Engineer: What is the target, and where does the binder sit?

Analyst: It is an IPT/TIG domain-containing protein from Desulfovibrionales. A three-helix minibinder covers a site combining hydrophobic strand and helix surfaces with exposed loop backbone. All structures and binding changes here are computed predictions, not observations.

Engineer: The target sequence is MRPKIRTGYPVTIHGQAFTKVGIVCDASAYDTRSTVEVVYVDAAFKARRTIVAWRGDRFEWSEPSYPGVNVENDPDYELYVTTVKNGRY

The starting binder is SPEDKLFGPDRTKLSKDQLRRIRDFYRFARDTSVADARRRGTSSPEQRAYIANLERIIRIADELIAA

The two are predicted to dock like this:
């Protein structure tokens, strides 16, 4: 069963290397393509936005070899920070 | 610093509730990654660095809560 997902929700992202946790910043394609855009921090603690897909049992990187776009000075990172401080977890 | 982007430039403006939320989110991320390493039976240097950074944020939040 595909989970319900909204902006501000945490997701665990699975891939070839290791899992990361991120915050959904855009769910507009979720109903049609089962994908969301997620902000996460990488191993160097840099904020990135990437696309993840529901694969029937878990969310996976849509492009496993591509870590995403740097968003450290972007409203999507501000959404991440605000959600972590004040969001529902 | 990356910490300043998360905690803000004036850490005294964070409430105890905000600090607990930061800590709890980073505990969840840390615990998820640790469980993943256990399921795989190994961890890479990159995963260990990721976990160490999460643990550092948890420690900073805990110190601010205790102050």
């Amino acid at each position: 069963m595909r989970p319900k997902i909204r902006t501000g929700y945490p997701v665990t992202i699975h891939g070839q290397a290791f899992t990361k946790v991120g915050i959904v910043c855009d769910a507009s394609a979720y109903d049609t393509r089962s994908t969301v855009e997620v902000v996460y921090v990488d191993a160097a603690f840099k904020a990135r936005r990437t696309i993840v897909a529901w694969r029937g049992d878990r969310f996976e990187w849509s492009e496993p070899s591509y870590p995403g776009v740097n968003v450290e000075n972007d409203p999507d990172y501000e959404l991440y920070v605000t959600t972590v401080k004040n969001g529902r977890y | 610093s990356p910490e300043d982007k998360l905690f803000g430039p004036d850490r005294t403006k964070l409430s105890k509730d905000q600090l607990r939320r930061i800590r709890d989110f980073y505990r969840f991320a840390r615990d998820t990654s640790v469980a993943d390493a256990r399921r795989r039976g190994t961890s890479s240097p990159e995963q260990r660095a990721y976990i160490a950074n999460l643990e550092r944020i948890i420690r900073i939040a805990d110190e601010l809560i205790a102050a």

Each mutant is compared with the parent sequence, the best binder so far. Is Phe28 to Tyr with Ala29 to Tyr beneficial, detrimental or neutral?

Analyst: Strongly detrimental, by prediction. Both helix 2 residues originally rest against target Val21. Tyr29 still does, but Tyr28 finds no stable partner, and binder Phe25 loses target Tyr80. Crowding is plausible, though neither substitution is isolated.

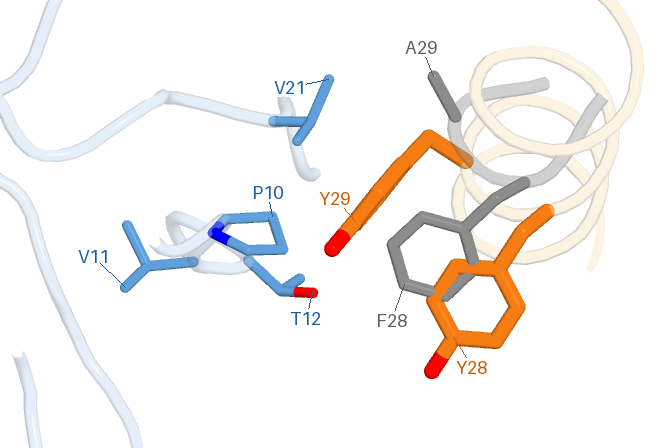
Phe28 to Tyr and Ala29 to Tyr near target Thr12 and Val21, with old side chains gray, new ones orange and target residues blue. Each close-up shows one of several predicted models, with close polar atoms joined by dashes; only those that persist from model to model count as bonds in the text.

Engineer: Does Phe28 to Asn with Ile57 to Leu make a weaker binder?

Analyst: Yes, it is predicted to be weaker. Leu57, in helix 3, keeps isoleucine's contact with target Phe45, but small, polar Asn28 only grazes target Val21. Lost hydrophobic cover may explain it.

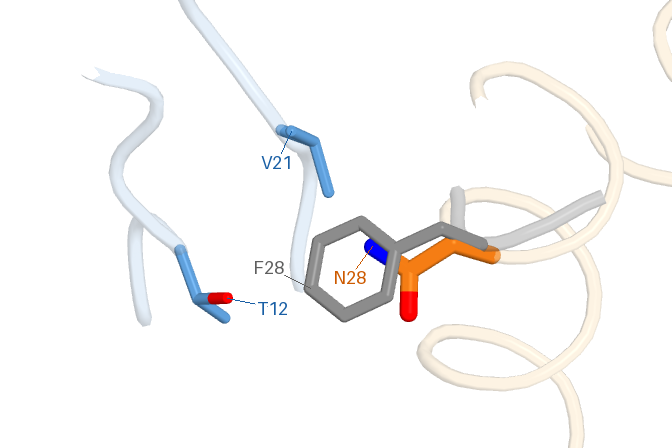
Phe28 to Asn beside target Thr12 and Val21.

Engineer: Does binding get worse or better with Ser33 to Asp and Ile57 to Val?

Analyst: Worse, most likely. Ser33 hardly reaches target Thr19, whereas Asp33 hydrogen-bonds to its side chain and backbone. However, binder Asp36 loses its own bond to that backbone, suggesting a trade more than a gain. The smaller Val57 still meets target Phe45.

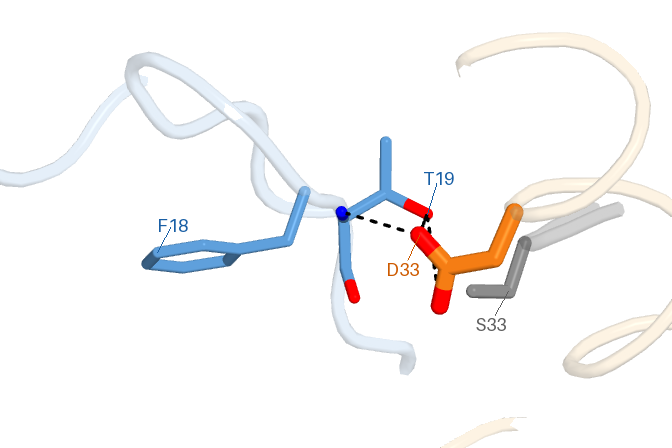
Ser33 to Asp beside target Phe18 and Thr19.

Engineer: Is the Tyr26 to Phe mutant stronger or weaker than the parent sequence?

Analyst: Stronger in the model, so Phe26 is carried forward. This helix 2 ring stays against target Phe45 but gives up its hydrogen bond to target Tyr80. Perhaps that bond does not repay the cost of taking a hydroxyl out of water.

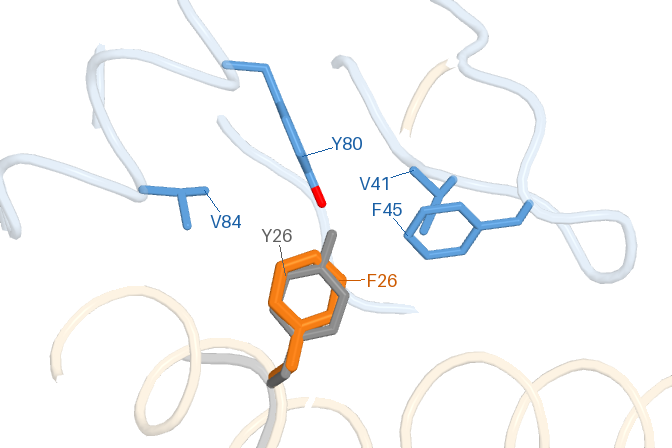
Tyr26 to Phe among target Val41, Phe45, Tyr80 and Val84.

Engineer: Judge Leu14 to Phe with Arg40 to Glu: does binding drop?

Analyst: Yes, predicted binding drops sharply. Loop residue 14 shifts from target Lys85 to Val81. Arg40, in helix 2, hydrogen-bonds to the backbone of target Gly15, Gln16 and Ala17, while Glu40 holds nothing steadily. Glutamate cannot donate to backbone carbonyls as arginine can, making it the likelier culprit.

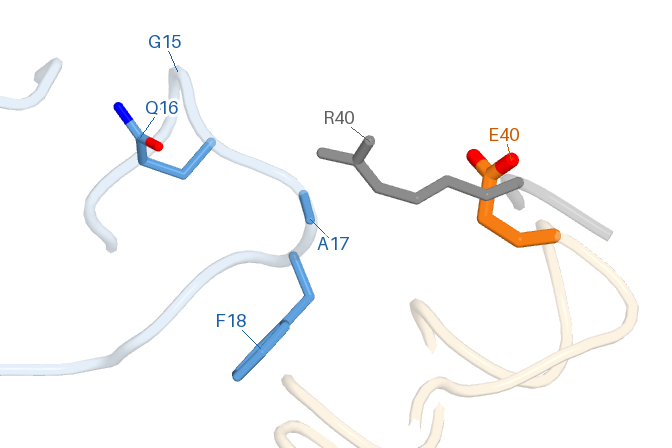
Arg40 to Glu beside target Gly15, Gln16, Ala17 and Phe18.

Engineer: Which label fits Phe28 to Glu with Leu54 to Phe?

Analyst: Highly detrimental, the model says. Leu54, in helix 3, only brushes target Val41, and Phe54 lies against both Val41 and Phe45. But charged Glu28 abandons target Val21. That loss, crowding by the new ring, or both could be responsible.

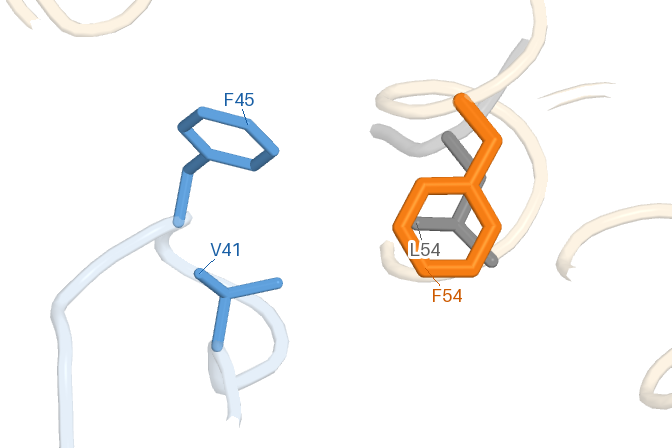
Leu54 to Phe beside target Val41 and Phe45.

Engineer: Does Pro2 to Ile weaken the binder?

Analyst: No, predicted binding is about unchanged, so the parent sequence stays. Ile2, in helix 1, keeps proline's contact with target Phe45 but loses Glu72 and a hydrogen bond to Tyr77. Binder Lys5 and Leu6 pick up target Val81 and Val84, respectively, which may compensate.

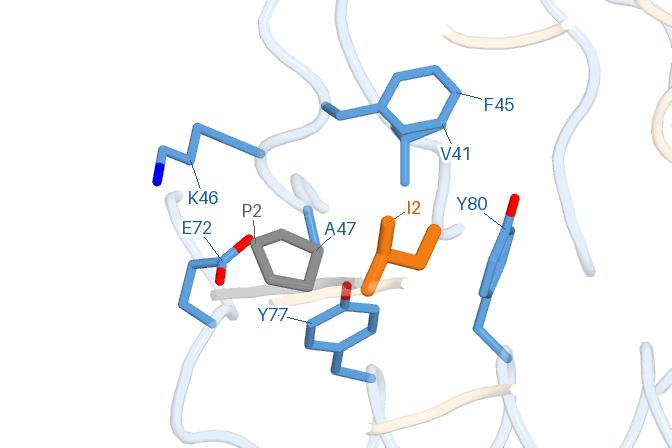
Pro2 to Ile near target Phe45, Glu72 and Tyr77.

Engineer: Is binding worse or better with Phe25 to Leu and Ala49 to Val?

Analyst: Much worse, most likely. Phe25, in helix 2, spans target Val21, Ile23, Tyr80 and Val84, while leucine reaches only Ile23 and Val84. Residue 49, in helix 3, skims target Ala43 either way. I suspect leucine underfills the hydrophobic patch.

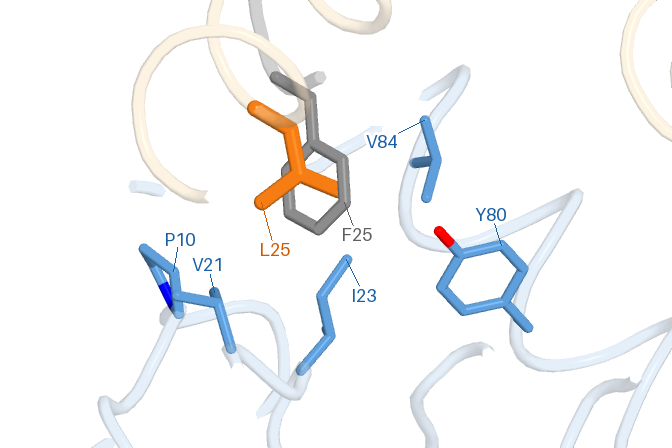
Phe25 to Leu among target Val21, Ile23, Tyr80 and Val84.

Engineer: Is the Tyr50 to Glu mutant stronger or weaker?

Analyst: Far weaker, by prediction. Tyr50, in helix 3, lies against target Phe18, Lys20 and Ala43 and hydrogen-bonds to the Val21 backbone. Glutamate keeps only Lys20, forming a salt bridge. An ion pair apparently cannot replace a broad ring with an anchoring hydroxyl.

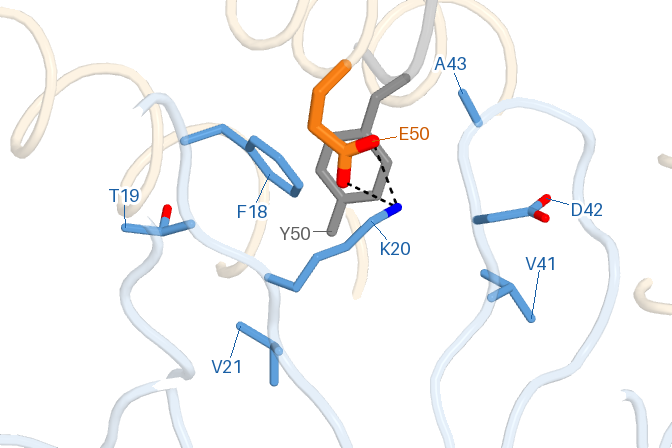
Tyr50 to Glu near target Phe18, Lys20, Val21 and Ala43.

Engineer: Does binding drop with Glu3 to Tyr and Gln18 to Asn?

Analyst: Yes, steeply in the model. Both original residues sit at the fringe. Tyr3, in helix 1, now leans on target Phe45, and Asn18, in helix 2, hydrogen-bonds to target Asn86 and the Lys85 backbone. Binder Arg21 loses target Gly87, but the contacts do not explain so large a fall.

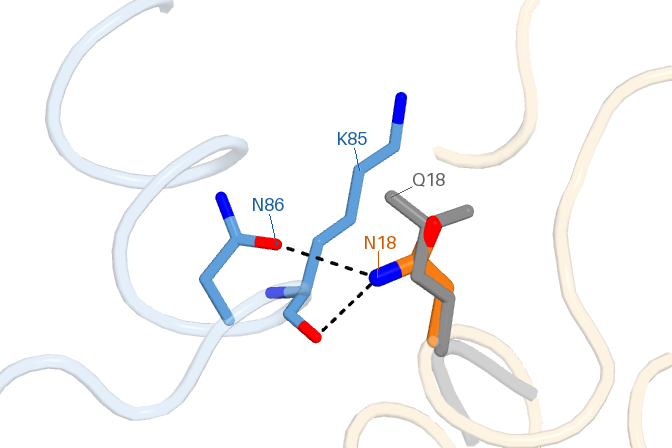
Gln18 to Asn beside target Lys85 and Asn86.

Engineer: How would you label Arg21 to Leu with Asn53 to Gln?

Analyst: Detrimental, as computed. Leu21, in helix 2, retains arginine's contacts with target Lys85, Asn86 and Gly87. Gln53, in helix 3, touches target Ala43 and Phe45 but lacks asparagine's hydrogen bond to the Ala43 backbone. The longer amide may fit poorly, or leucine may dislike its polar surroundings.

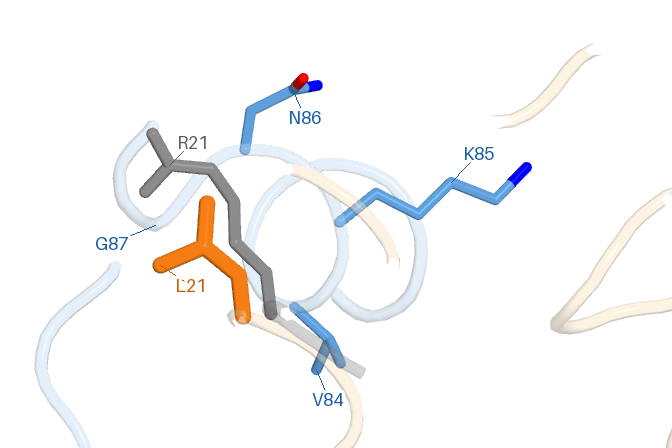
Arg21 to Leu beside target Lys85, Asn86 and Gly87.

Engineer: Does Pro2 to Ile with Leu54 to Ala make a weaker binder?

Analyst: No, a stronger one is predicted, and both substitutions join the parent sequence. Ile2 again keeps target Phe45 and loses Glu72 and Tyr77. Residue 54 goes from grazing target Val41 to grazing Phe45. Since Ile2 alone is neutral, Ala54 seems to matter, by itself or in combination, perhaps by letting its neighbours settle.

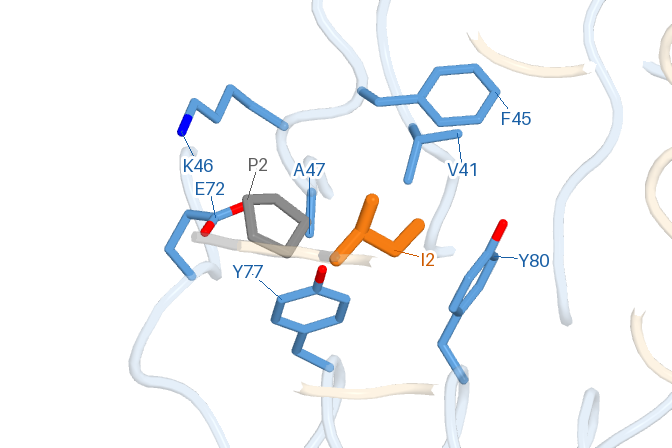
Pro2 to Ile near target Val41, Phe45 and Tyr77.

Engineer: Does Tyr50 to Arg make binding worse or better?

Analyst: Far worse, most likely. Tyr50 now touches target Phe18, Lys20, Val41, Ala43 and Phe45, besides bonding to the Val21 backbone. With arginine the binder adopts a different pose, and residue 50 meets target Arg88 and Tyr89. Neither charge seems able to replace this aromatic anchor.

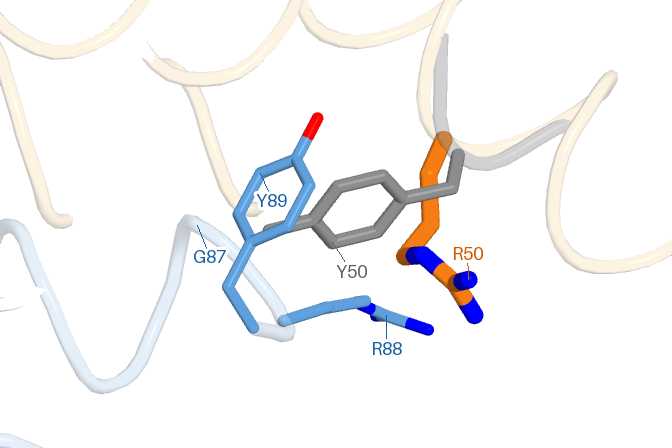
Tyr50 to Arg near target Gly87, Arg88 and Tyr89, with the old binder laid onto the new pose.

Engineer: Is the Lys5 to Arg mutant stronger or weaker?

Analyst: Neither: it is modelled about level with the parent sequence, which keeps lysine. Both helix 1 side chains lie along target Tyr77 and Val81 and form a salt bridge with Glu78. Arginine adds a hydrogen bond to the target Glu72 backbone, without evident benefit.

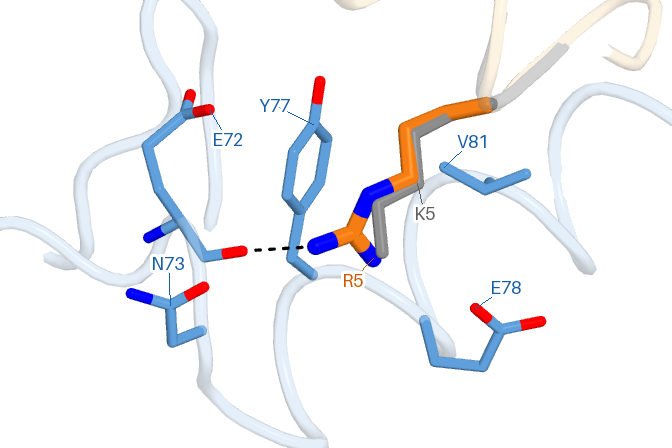
Lys5 to Arg near target Glu72, Tyr77, Glu78 and Val81.

Engineer: Judge Leu6 to Tyr with Leu14 to Val: does binding drop?

Analyst: Yes, it is expected to drop. Residue 6, in helix 1, trades target Val84 for Tyr80, Val81 and a backbone hydrogen bond with Lys85. Residue 14 remains at the edge of target Lys85. These contacts offer no clear reason for the decline.

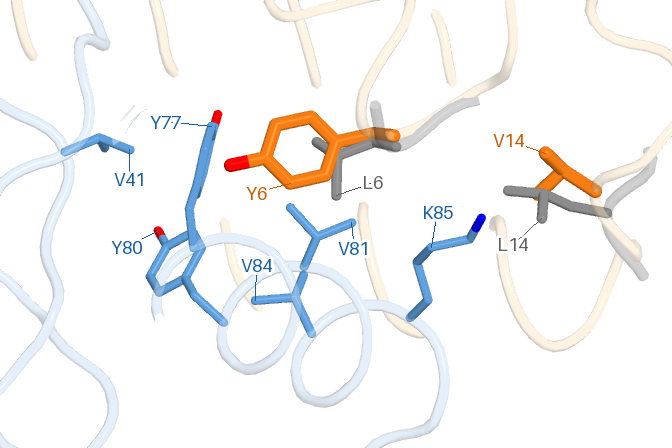
Leu6 to Tyr and Leu14 to Val near target Tyr80, Val81, Val84 and Lys85.

Engineer: Is Glu46 to Trp beneficial, detrimental or neutral?

Analyst: Beneficial, by prediction, so it is kept. Glu46, in helix 3, scarcely reaches target Phe18 and Ala43, whereas tryptophan settles against Ala43. Covering that small nonpolar residue with a broad ring plausibly helps, even though binder Thr32 loses target Thr19.

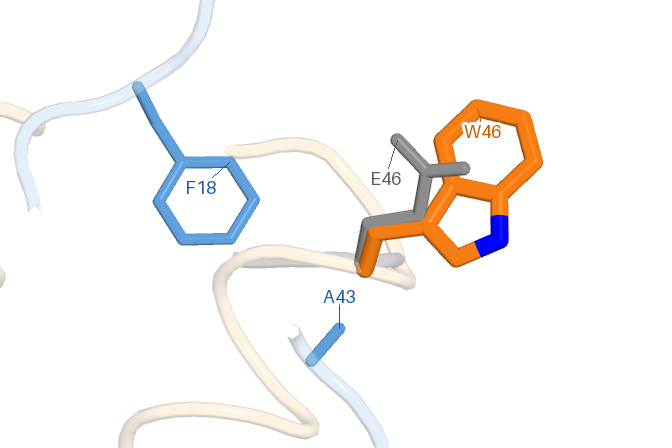
Glu46 to Trp beside target Phe18 and Ala43.

Engineer: Which design is best overall?

Analyst: The one combining Pro2 to Ile, Tyr26 to Phe, Glu46 to Trp and Leu54 to Ala. It is predicted to bind far better than the start, with a confidently modelled interface. Its sequence is SIEDKLFGPDRTKLSKDQLRRIRDFFRFARDTSVADARRRGTSSPWQRAYIANAERIIRIADELIAA

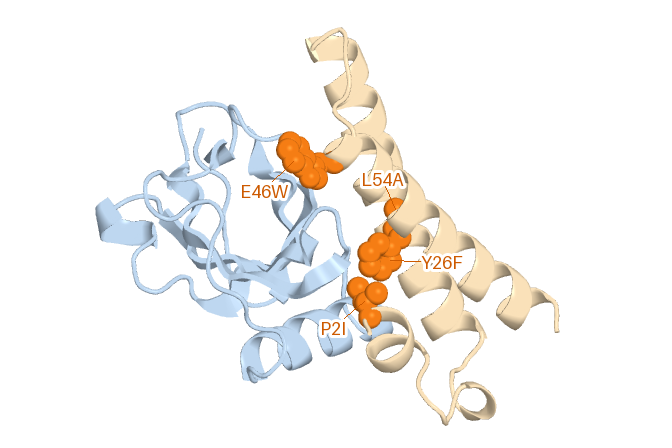
The final complex, with the target pale blue, the binder pale orange and side chains that differ from the start as orange spheres.

Engineer: What does this target want from a binder?

Analyst: The predictions favor an aromatic core: binder Tyr50 across target Phe18, Lys20 and Ala43, Phe25 over target Val21, Ile23, Tyr80 and Val84, Phe26 against target Phe45, and Trp46 on target Ala43. Binder Phe28 and Ala29 cover target Val21, Ile2 and Ile57 meet target Phe45, and residue 54 appears best kept small.

Around that core, they favor polar side chains that reach target backbone: binder Arg40 to target residues 15 to 17, Asp36 to target Thr19, and Asn53 to target Ala43. Lysine or arginine serves at binder position 5, opposite target Glu78.

They argue against charge at binder position 50 and, less firmly because those substitutions come in pairs, against shrinking Phe25, making Phe28 more polar or reversing the charge of Arg40. An added hydrogen bond or salt bridge does not by itself promise better predicted binding.